User: The target is a PPC domain-containing protein from Pseudomonadota.

Target sequence: MPADPQDTPASDPLLPESGRTGRILYARVRPNEDLVHTIEKLCLQHGFSDAVVRGSLGSLSQCCLETHTGARIEVPGPAVEMLTLMGEVRSNGGALEARLSGTVADPQGRIFAGRFAAGRNPVCITFEITLEEWLADARAA

Starting binder: GMTRKQIMRKGLKAVDEVFDAHYERKGVRRDSSADKKAMKAALRKMVDAATEMAKNGASDEEIDEEIAEFKKELEEILQ

The two are predicted to dock like this:
């Protein structure tokens, strides 16, 4: 079968989405406040429509993670330590949604990983977060 | 009586109050100098002790007293 020079796949792999750094926000999430919802609220308050989590430091009073199979892992606290936190906040249909994943250690040092279930990860003593606004470039024609 | 979850929430409210006063006094948005290990240990100790008190029939006032002592301990740690 001759290859058609015009046969550019209609579904080419998504080109990289480029952008630049906007503002950087440092904030403390208050004790008892939910980590996921507070990150969404901070972005809304400061007019970030897209953000990347650049840094975090803190602990949770309890934690709920979703695994890749959809199961939920409840990690009782207090002092569930955040070891890694990664993710982003994106605008979806006019609402901001944080998609956060990472790893935590329970008080006995056991490690758990997954996606943080929104509303079920209240901050323990302190939680300092760094958010970076992402400003997407216009797509080239 | 008061549940472990309720005791934890009251304890964390005390943490919030102590840190609000601390940040206001220091005039900064964040502070890396606090002995957070000591505060986590104090919180866990208080929650465990107060939960056991509640199981043994302690009044809400007795449990609130335990939480107040924890708050004082946090204030000392932050000095």
């Amino acid at each position: 079968m001759p290859a058609d020079p015009q046969d550019t796949p209609a579904s080419d792999p998504l080109l990289p989405e480029s952008g630049r750094t906007g503002r950087i926000l440092y904030a403390r999430v208050r004790p008892n406040e939910d980590l996921v919802h507070t990150i969404e609220k901070l972005c809304l308050q400061h007019g970030f429509s897209d953000a990347v989590v650049r840094g975090s430091l803190g602990s949770l009073s309890q934690c709920c993670l979703e695994t890749h199979t959809g199961a939920r892992i409840e990690v009782p606290g207090p002092a569930v330590e955040m070891l890694t936190l990664m993710g982003e906040v994106r605008s979806n249909g006019g609402a901001l949604e944080a998609r956060l994943s990472g790893t935590v250690a329970d008080p006995q040092g056991r490690i758990f990983a997954g996606r943080f279930a929104a509303g079920r990860n209240p901050v323990c003593i302190t939680f300092e977060i760094t958010l970076e606004e992402w400003l997407a470039d216009a797509r080239a024609a | 009586g008061m549940t472990r979850k309720q005791i934890m929430r009251k304890g964390l409210k005390a943490v919030d109050e102590v840190f609000d006063a601390h940040y206001e006094r220091k005039g900064v948005r964040r502070d890396s100098s606090a002995d957070k290990k000591a505060m986590k240990a104090a919180l866990r100790k208080m929650v465990d002790a107060a939960t056991e008190m509640a199981k043994n029939g302690a009044s809400d006032e007795e449990i609130d007293e335990e939480i107040a002592e924890f708050k004082k301990e946090l204030e000392e740690i932050l000095q």

Reply: All structures here are computed models, so every effect on binding is a prediction rather than a measurement.

User: The first step is L12F in the binder. Does it favour binding or disfavour it?

Reply: It is predicted to disfavour it. L12, on helix 1, rests against the target's N32 and C124, and with phenylalanine there the binder cannot be placed reliably. The ring may be too bulky for that spot. The starting binder remains the template, the best design so far, on which each step builds.

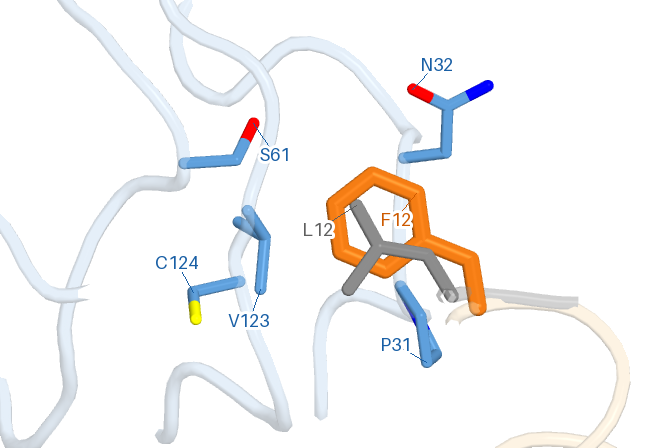
L12F near target N32 and C124, with the old side chain gray, the new one orange and target residues blue. Here and below, any dashes link polar atoms that lie close in one sampled model; a bond that most other predictions lack is treated as absent in the text.

User: Is the variant with K40M and R44I an upgrade or a downgrade for binding?

Reply: A predicted upgrade, and it becomes the template. On helix 2, K40 touched target A79 and paired with E81; M40 gives up that salt bridge, keeps A79 and reaches C124 and I125. I44 only grazes target P78 and A79, where R44 lay against P78 and P107. Elsewhere, binder Y23 and D31 gain polar links to target R28, and binder R30 pairs with target E128. Covering more nonpolar surface plausibly helps, though neither mutation can be credited alone.

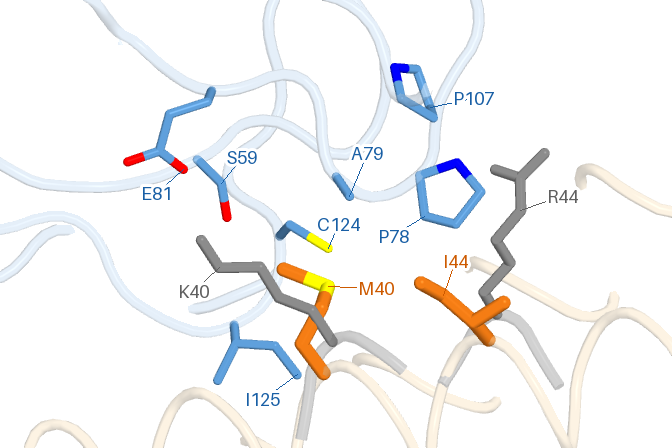
K40M and R44I beside target P78, A79, E81, P107, C124 and I125.

User: Following L43A, how does the binder compare with the template?

Reply: It is predicted to bind far worse. L43, on helix 2, sits against target I125, which alanine hardly reaches. The binder shifts, and its L12 and V15 lose target N32 and P31, respectively. Leucine's bulk seems to help seat the helices.

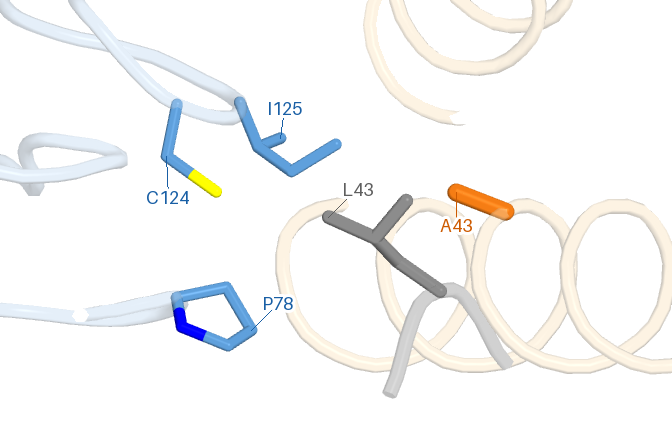
L43A beside target P78, C124 and I125.

User: Do K5S and Y23D together favour binding or disfavour it?

Reply: They disfavour it in the models. On helix 1, K5 only brushed target Q62, while Y23 lay against target R28 and hydrogen-bonded to it. Neither replacement holds a contact, and binder R30 loses its salt bridge to target E128. The tyrosine looks like the greater loss, but this step doesn't separate the two.

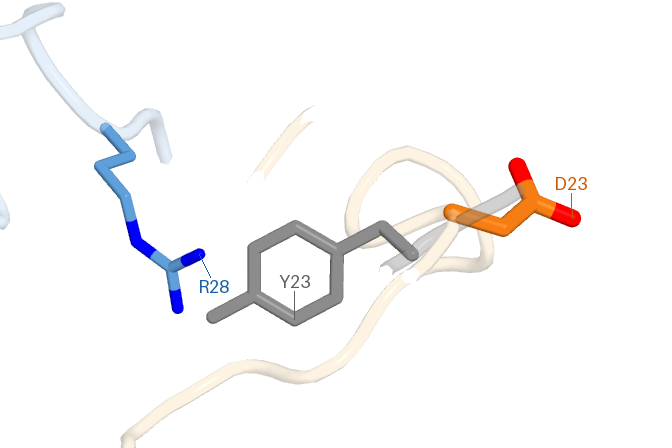
Y23D beside target R28.

User: Is L43D an upgrade or a downgrade?

Reply: A large downgrade in predicted binding, with no dependable bound arrangement. Aspartate puts a charge where leucine met the target's nonpolar I125, and burying an unpaired charge is usually costly. Together with L43A, this suggests that the position needs a sizeable hydrophobic side chain.

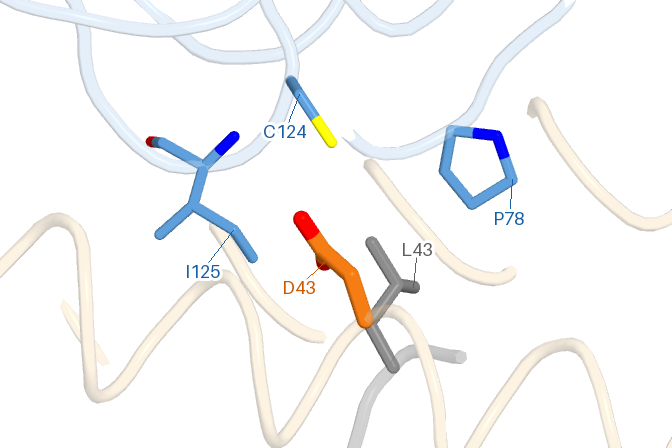
L43D laid onto the template's pose, near target P78, C124 and I125.

User: After R9Q, D16M and Y23W, how does binding compare with the template's?

Reply: It is predicted to be worse. Each of these helix 1 mutations removes a polar link. Q9 loses the backbone hydrogen bond with target N32, and M16 stays against target P31 but cannot form a salt bridge with target R30. W23 covers target R28 and T126 without tyrosine's hydrogen bond. Binder D31 gains hydrogen bonds to target T126 and E128, apparently too little to compensate.

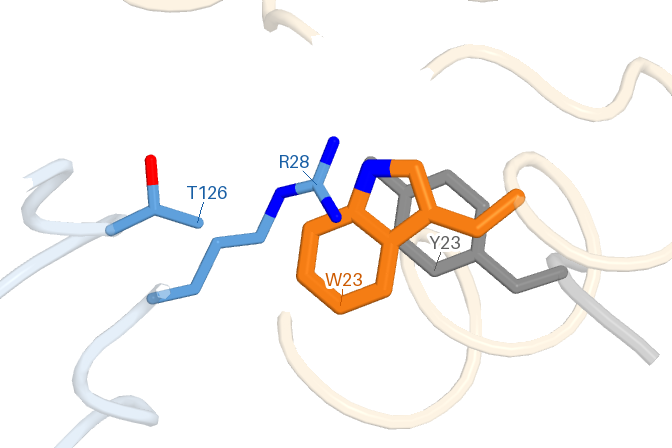
Y23W beside target R28 and T126.

User: Does the pair R30L and K36L favour binding or disfavour it?

Reply: The prediction is that it disfavours it. The binder's R30, in the loop, and K36, on helix 2, both formed salt bridges with target E128. L30 makes only a backbone hydrogen bond there and leaves target Y26, while L36 just skims target I125 and T126. This acidic spot probably prefers positive partners.

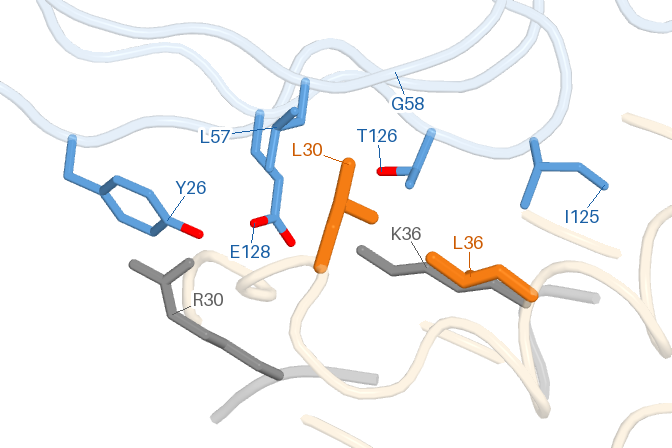
R30L and K36L near target Y26, I125, T126 and E128.

User: Is the variant with D20I, R30E and K36M an upgrade or a downgrade?

Reply: A steep computed downgrade, and the binder finds no convincing placement. D20, on helix 1, had paired with target R30, and binder R30 and K36 with target E128. None of the replacements can keep those salt bridges, and E30 may also repel that target glutamate. Each mutation's share is unknown.

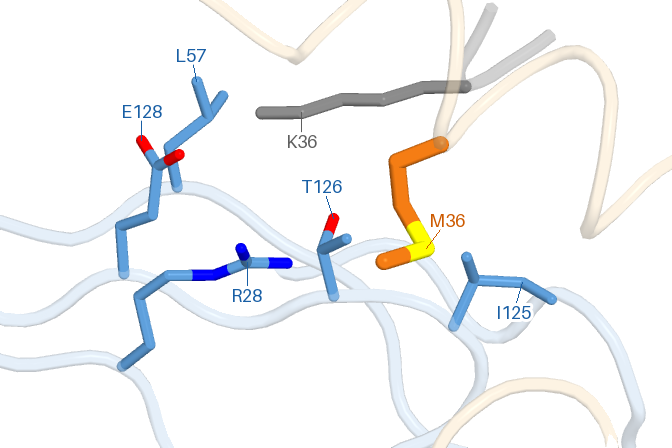
K36M laid onto the template's pose, near target I125, T126 and E128.

User: Following D16E, how does the binder compare with the template?

Reply: Its predicted binding is far worse. Yet E16, on helix 1, keeps both the salt bridge with target R30 and the contact with P31. Further off, binder Y23 loses its hydrogen bond to target R28, and binder R30 its salt bridge to target E128. The longer side chain may disturb the fit, but the contacts don't explain so large a drop.

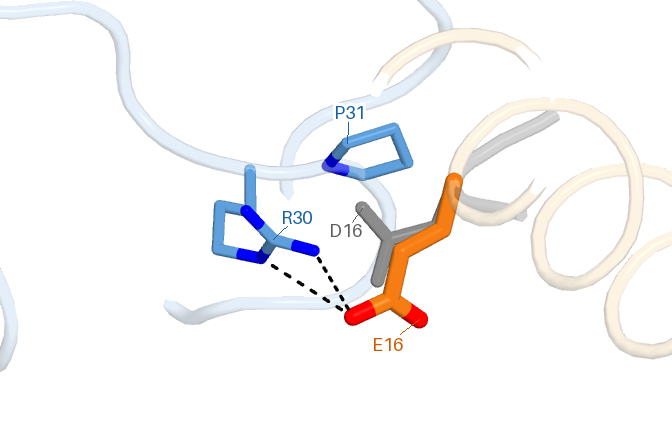
D16E beside target R30 and P31.

User: Do F19S, D20E and E52A favour binding or disfavour it?

Reply: Neither, it seems from the predictions, so the template stays. On helix 1, serine gives up F19's contacts with target P31, I125 and T126. E20 forms salt bridges with both R28 and R30 of the target, where D20 reached only R30. Position 52, on helix 2, has no lasting contact either way. The loss and gain may cancel.

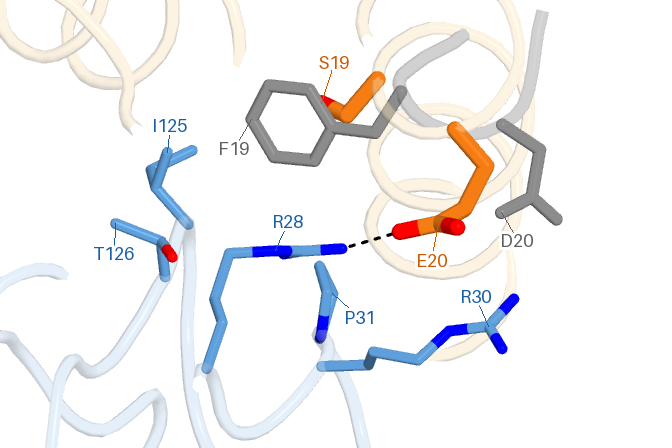
F19S and D20E near target R28, R30, P31, I125 and T126.

User: Is the variant with R9Q, L12S and D20E an upgrade or a downgrade?

Reply: A large predicted downgrade. Q9 lets go of target N32, and S12 only brushes the target's N32 and C124, where leucine sat snugly. E20 keeps the salt bridge with target R30. Losing the hold around target N32 is a likely cause, although the mutations aren't tested singly.

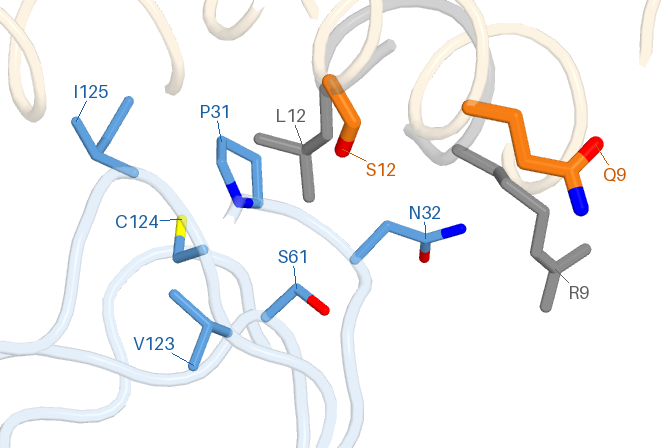
L12S and R9Q near target P31, N32 and C124.

User: With M8I, how does the binder compare with the template?

Reply: It is predicted to bind better and becomes the new template. On helix 1, M8 touched target S61 and P78, whereas I8 touches only P78. A stiffer, branched side chain may suit the proline ring, but the contacts show no clear reason for the gain. Binder R30 even loses its salt bridge to target E128, so that link appears dispensable.

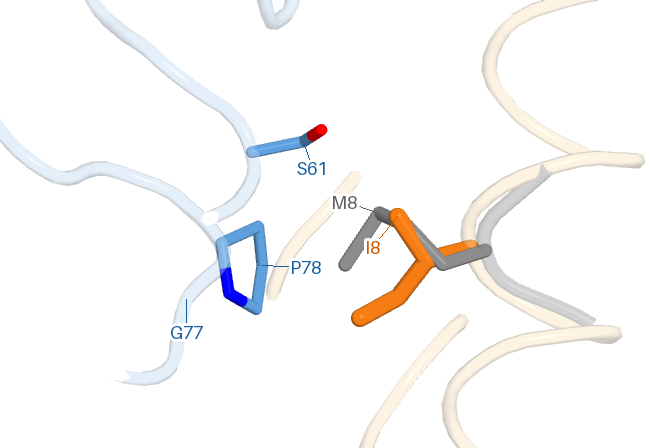
M8I beside target S61, G77 and P78.

User: Does L12K favour binding or disfavour it?

Reply: It strongly disfavours it in the models, which give no trustworthy complex. In this template, L12 nestles against target N32, C124 and I125. Lysine would bring a charge into that largely nonpolar site. Given the phenylalanine and serine variants too, both size and hydrophobicity seem to matter here.

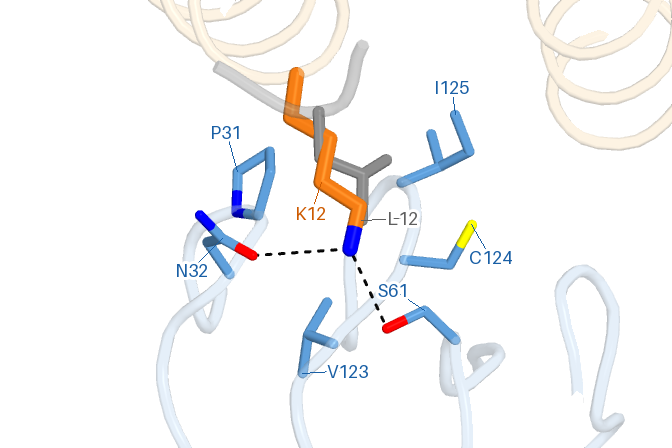
L12K near target N32, C124 and I125.

User: Is K13V an upgrade or a downgrade?

Reply: Neither; it is a sideways move in predicted binding, and the template is unchanged. Lysine and valine alike only graze target N32 from helix 1, so there seems little to gain or lose.

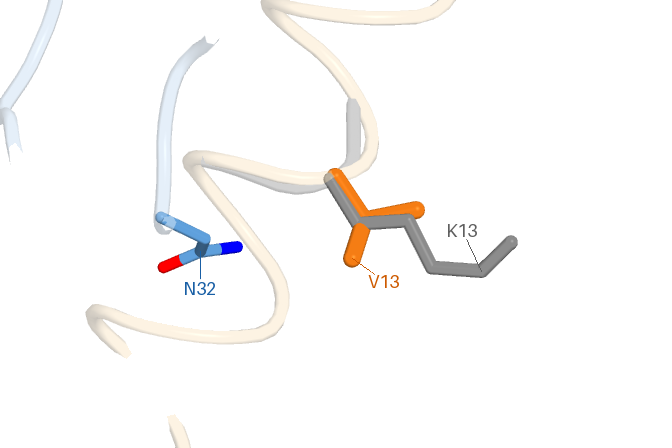
K13V beside target N32.

User: When K13V, F19S and D20E come together, how does the binder compare with the template?

Reply: It is expected to bind better, and all three enter the template. V13 still only grazes target N32. S19 trades phenylalanine's contacts with target P31, I125 and T126 for a light touch on R28, while E20 pairs with both target R28 and R30. Binder D31 also no longer sits near the like-charged target E128.

The added salt bridge may help. However, K13V alone made no clear difference, nor did the other two alongside E52A on an earlier template, so the gain belongs to this combination in this setting.

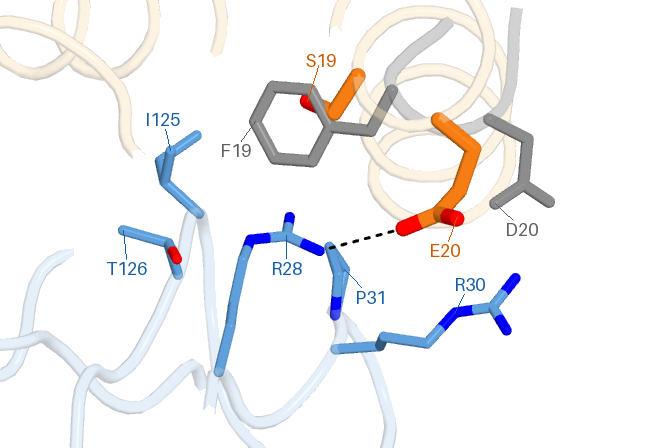
F19S and D20E beside target R28, R30, P31, I125 and T126.

User: Do R9K, V15I and R30I favour binding or disfavour it?

Reply: They are predicted to disfavour it heavily. K9 touches target N32 without the backbone hydrogen bond, and I15, on helix 1, keeps target I125 but loses P31. In the loop, I30 swaps contacts with target Y26 and E128 for a backbone hydrogen bond to R28. Binder E20 also loses its salt bridges and Y23 its hydrogen bond. The polar network seems broadly disrupted, with no single mutation identifiable as the cause.

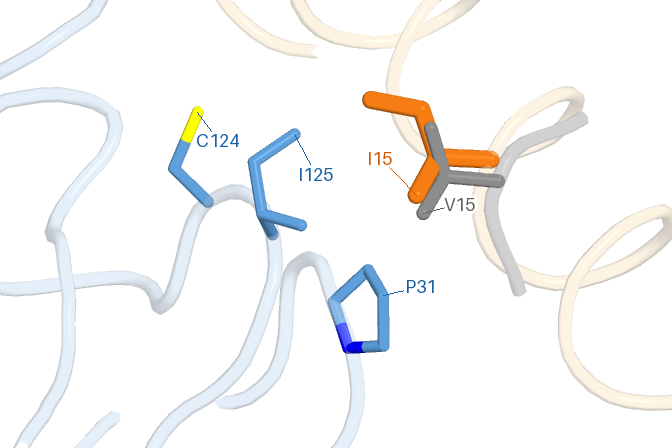
V15I beside target P31, C124 and I125.

User: Is the variant with R29L, M40R and V47F an upgrade or a downgrade?

Reply: A major downgrade, by prediction. R40 keeps target A79 and pairs with E81, but gives up methionine's contacts with C124 and I125. L29, in the loop, settles against target Y26, which arginine only skimmed, and F47, on helix 2, meets target P78 as valine did. This fits a preference for a nonpolar residue at position 40, though the other mutations may contribute.

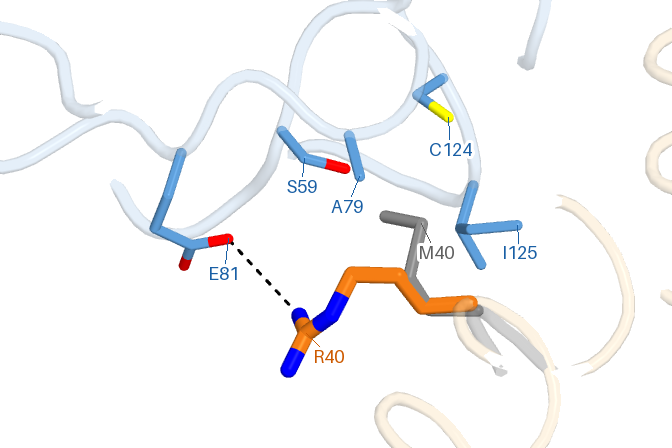
M40R near target A79, E81, C124 and I125.

User: Following I8V, how does the binder compare with the template?

Reply: It is predicted to bind comparably, and the template keeps I8. Both branched side chains rest on target P78, so isoleucine's extra carbon appears to add little.

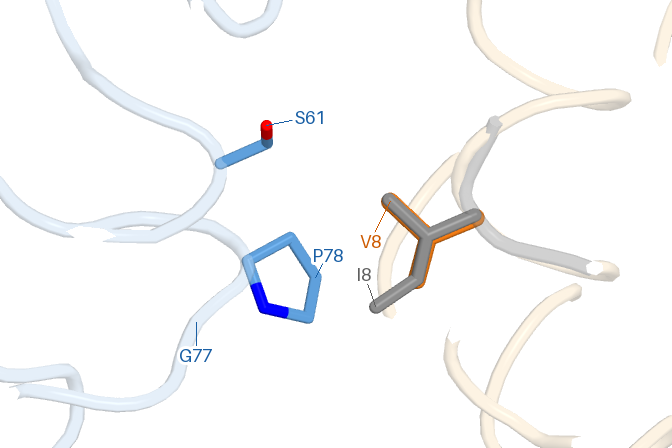
I8V beside target S61, G77 and P78.

User: Does S19Y favour binding or disfavour it?

Reply: It disfavours it in the models. S19 only brushed target R28, and tyrosine gains a contact with target I125. However, binder Y23 loses its hold on target R28, and binder R30 its hydrogen bond to target Y26. Phenylalanine coexisted with those Y23 contacts earlier, so the trouble may lie in the added hydroxyl or the changed neighbours more than in the ring itself.

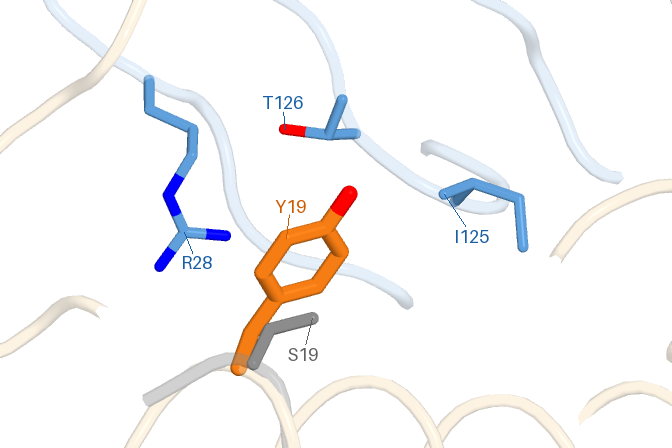
S19Y near target R28, I125 and T126.

User: Which design is best overall?

Reply: The template carrying M8I, K13V, F19S, D20E, K40M and R44I. It is predicted to bind far better than the starting binder, and its interface is modelled with confidence.

Its sequence: GMTRKQIIRKGLVAVDEVSEAHYERKGVRRDSSADKKAMMAALIKMVDAATEMAKNGASDEEIDEEIAEFKKELEEILQ

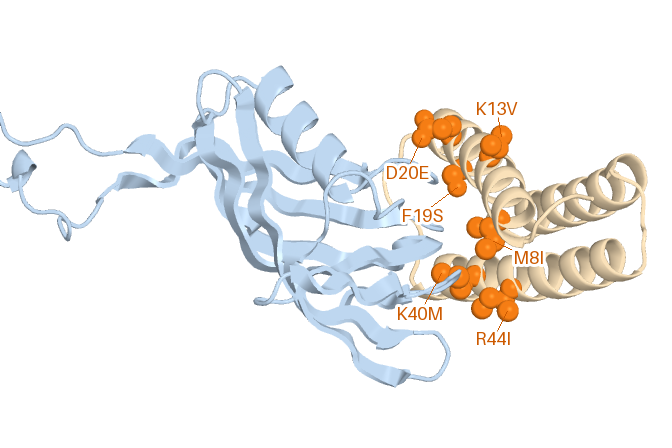
The whole final complex, with the target pale blue, the binder pale orange and side chains that differ from the start as orange spheres.

User: What does this target want from a binder?

Reply: The predictions favour nonpolar cover over the target's P31, P78, A79, C124 and I125. That means isoleucine or valine at binder position 8, leucine at 12 and 43, and support from V15, M39, M40, I44 and V47.

Beside that patch, they favour matched charges and hydrogen bonds. Binder D16 and E20 pair with target R30, E20 and Y23 hold target R28, and R9 has a backbone hydrogen bond with target N32. Binder R30 meets target Y26 and E128, and K36 pairs with that same glutamate. Position 13 accepts lysine or valine, and serine serves at 19 alongside V13 and E20.

They argue against a charge at 12 or 43, phenylalanine at 12, alanine at 43, glutamate at 16 and tyrosine at 19. Less directly, since the mutations came in groups, they also disfavour a positive residue at 40, replacing Y23, and removing the positive charges at binder positions 30 and 36.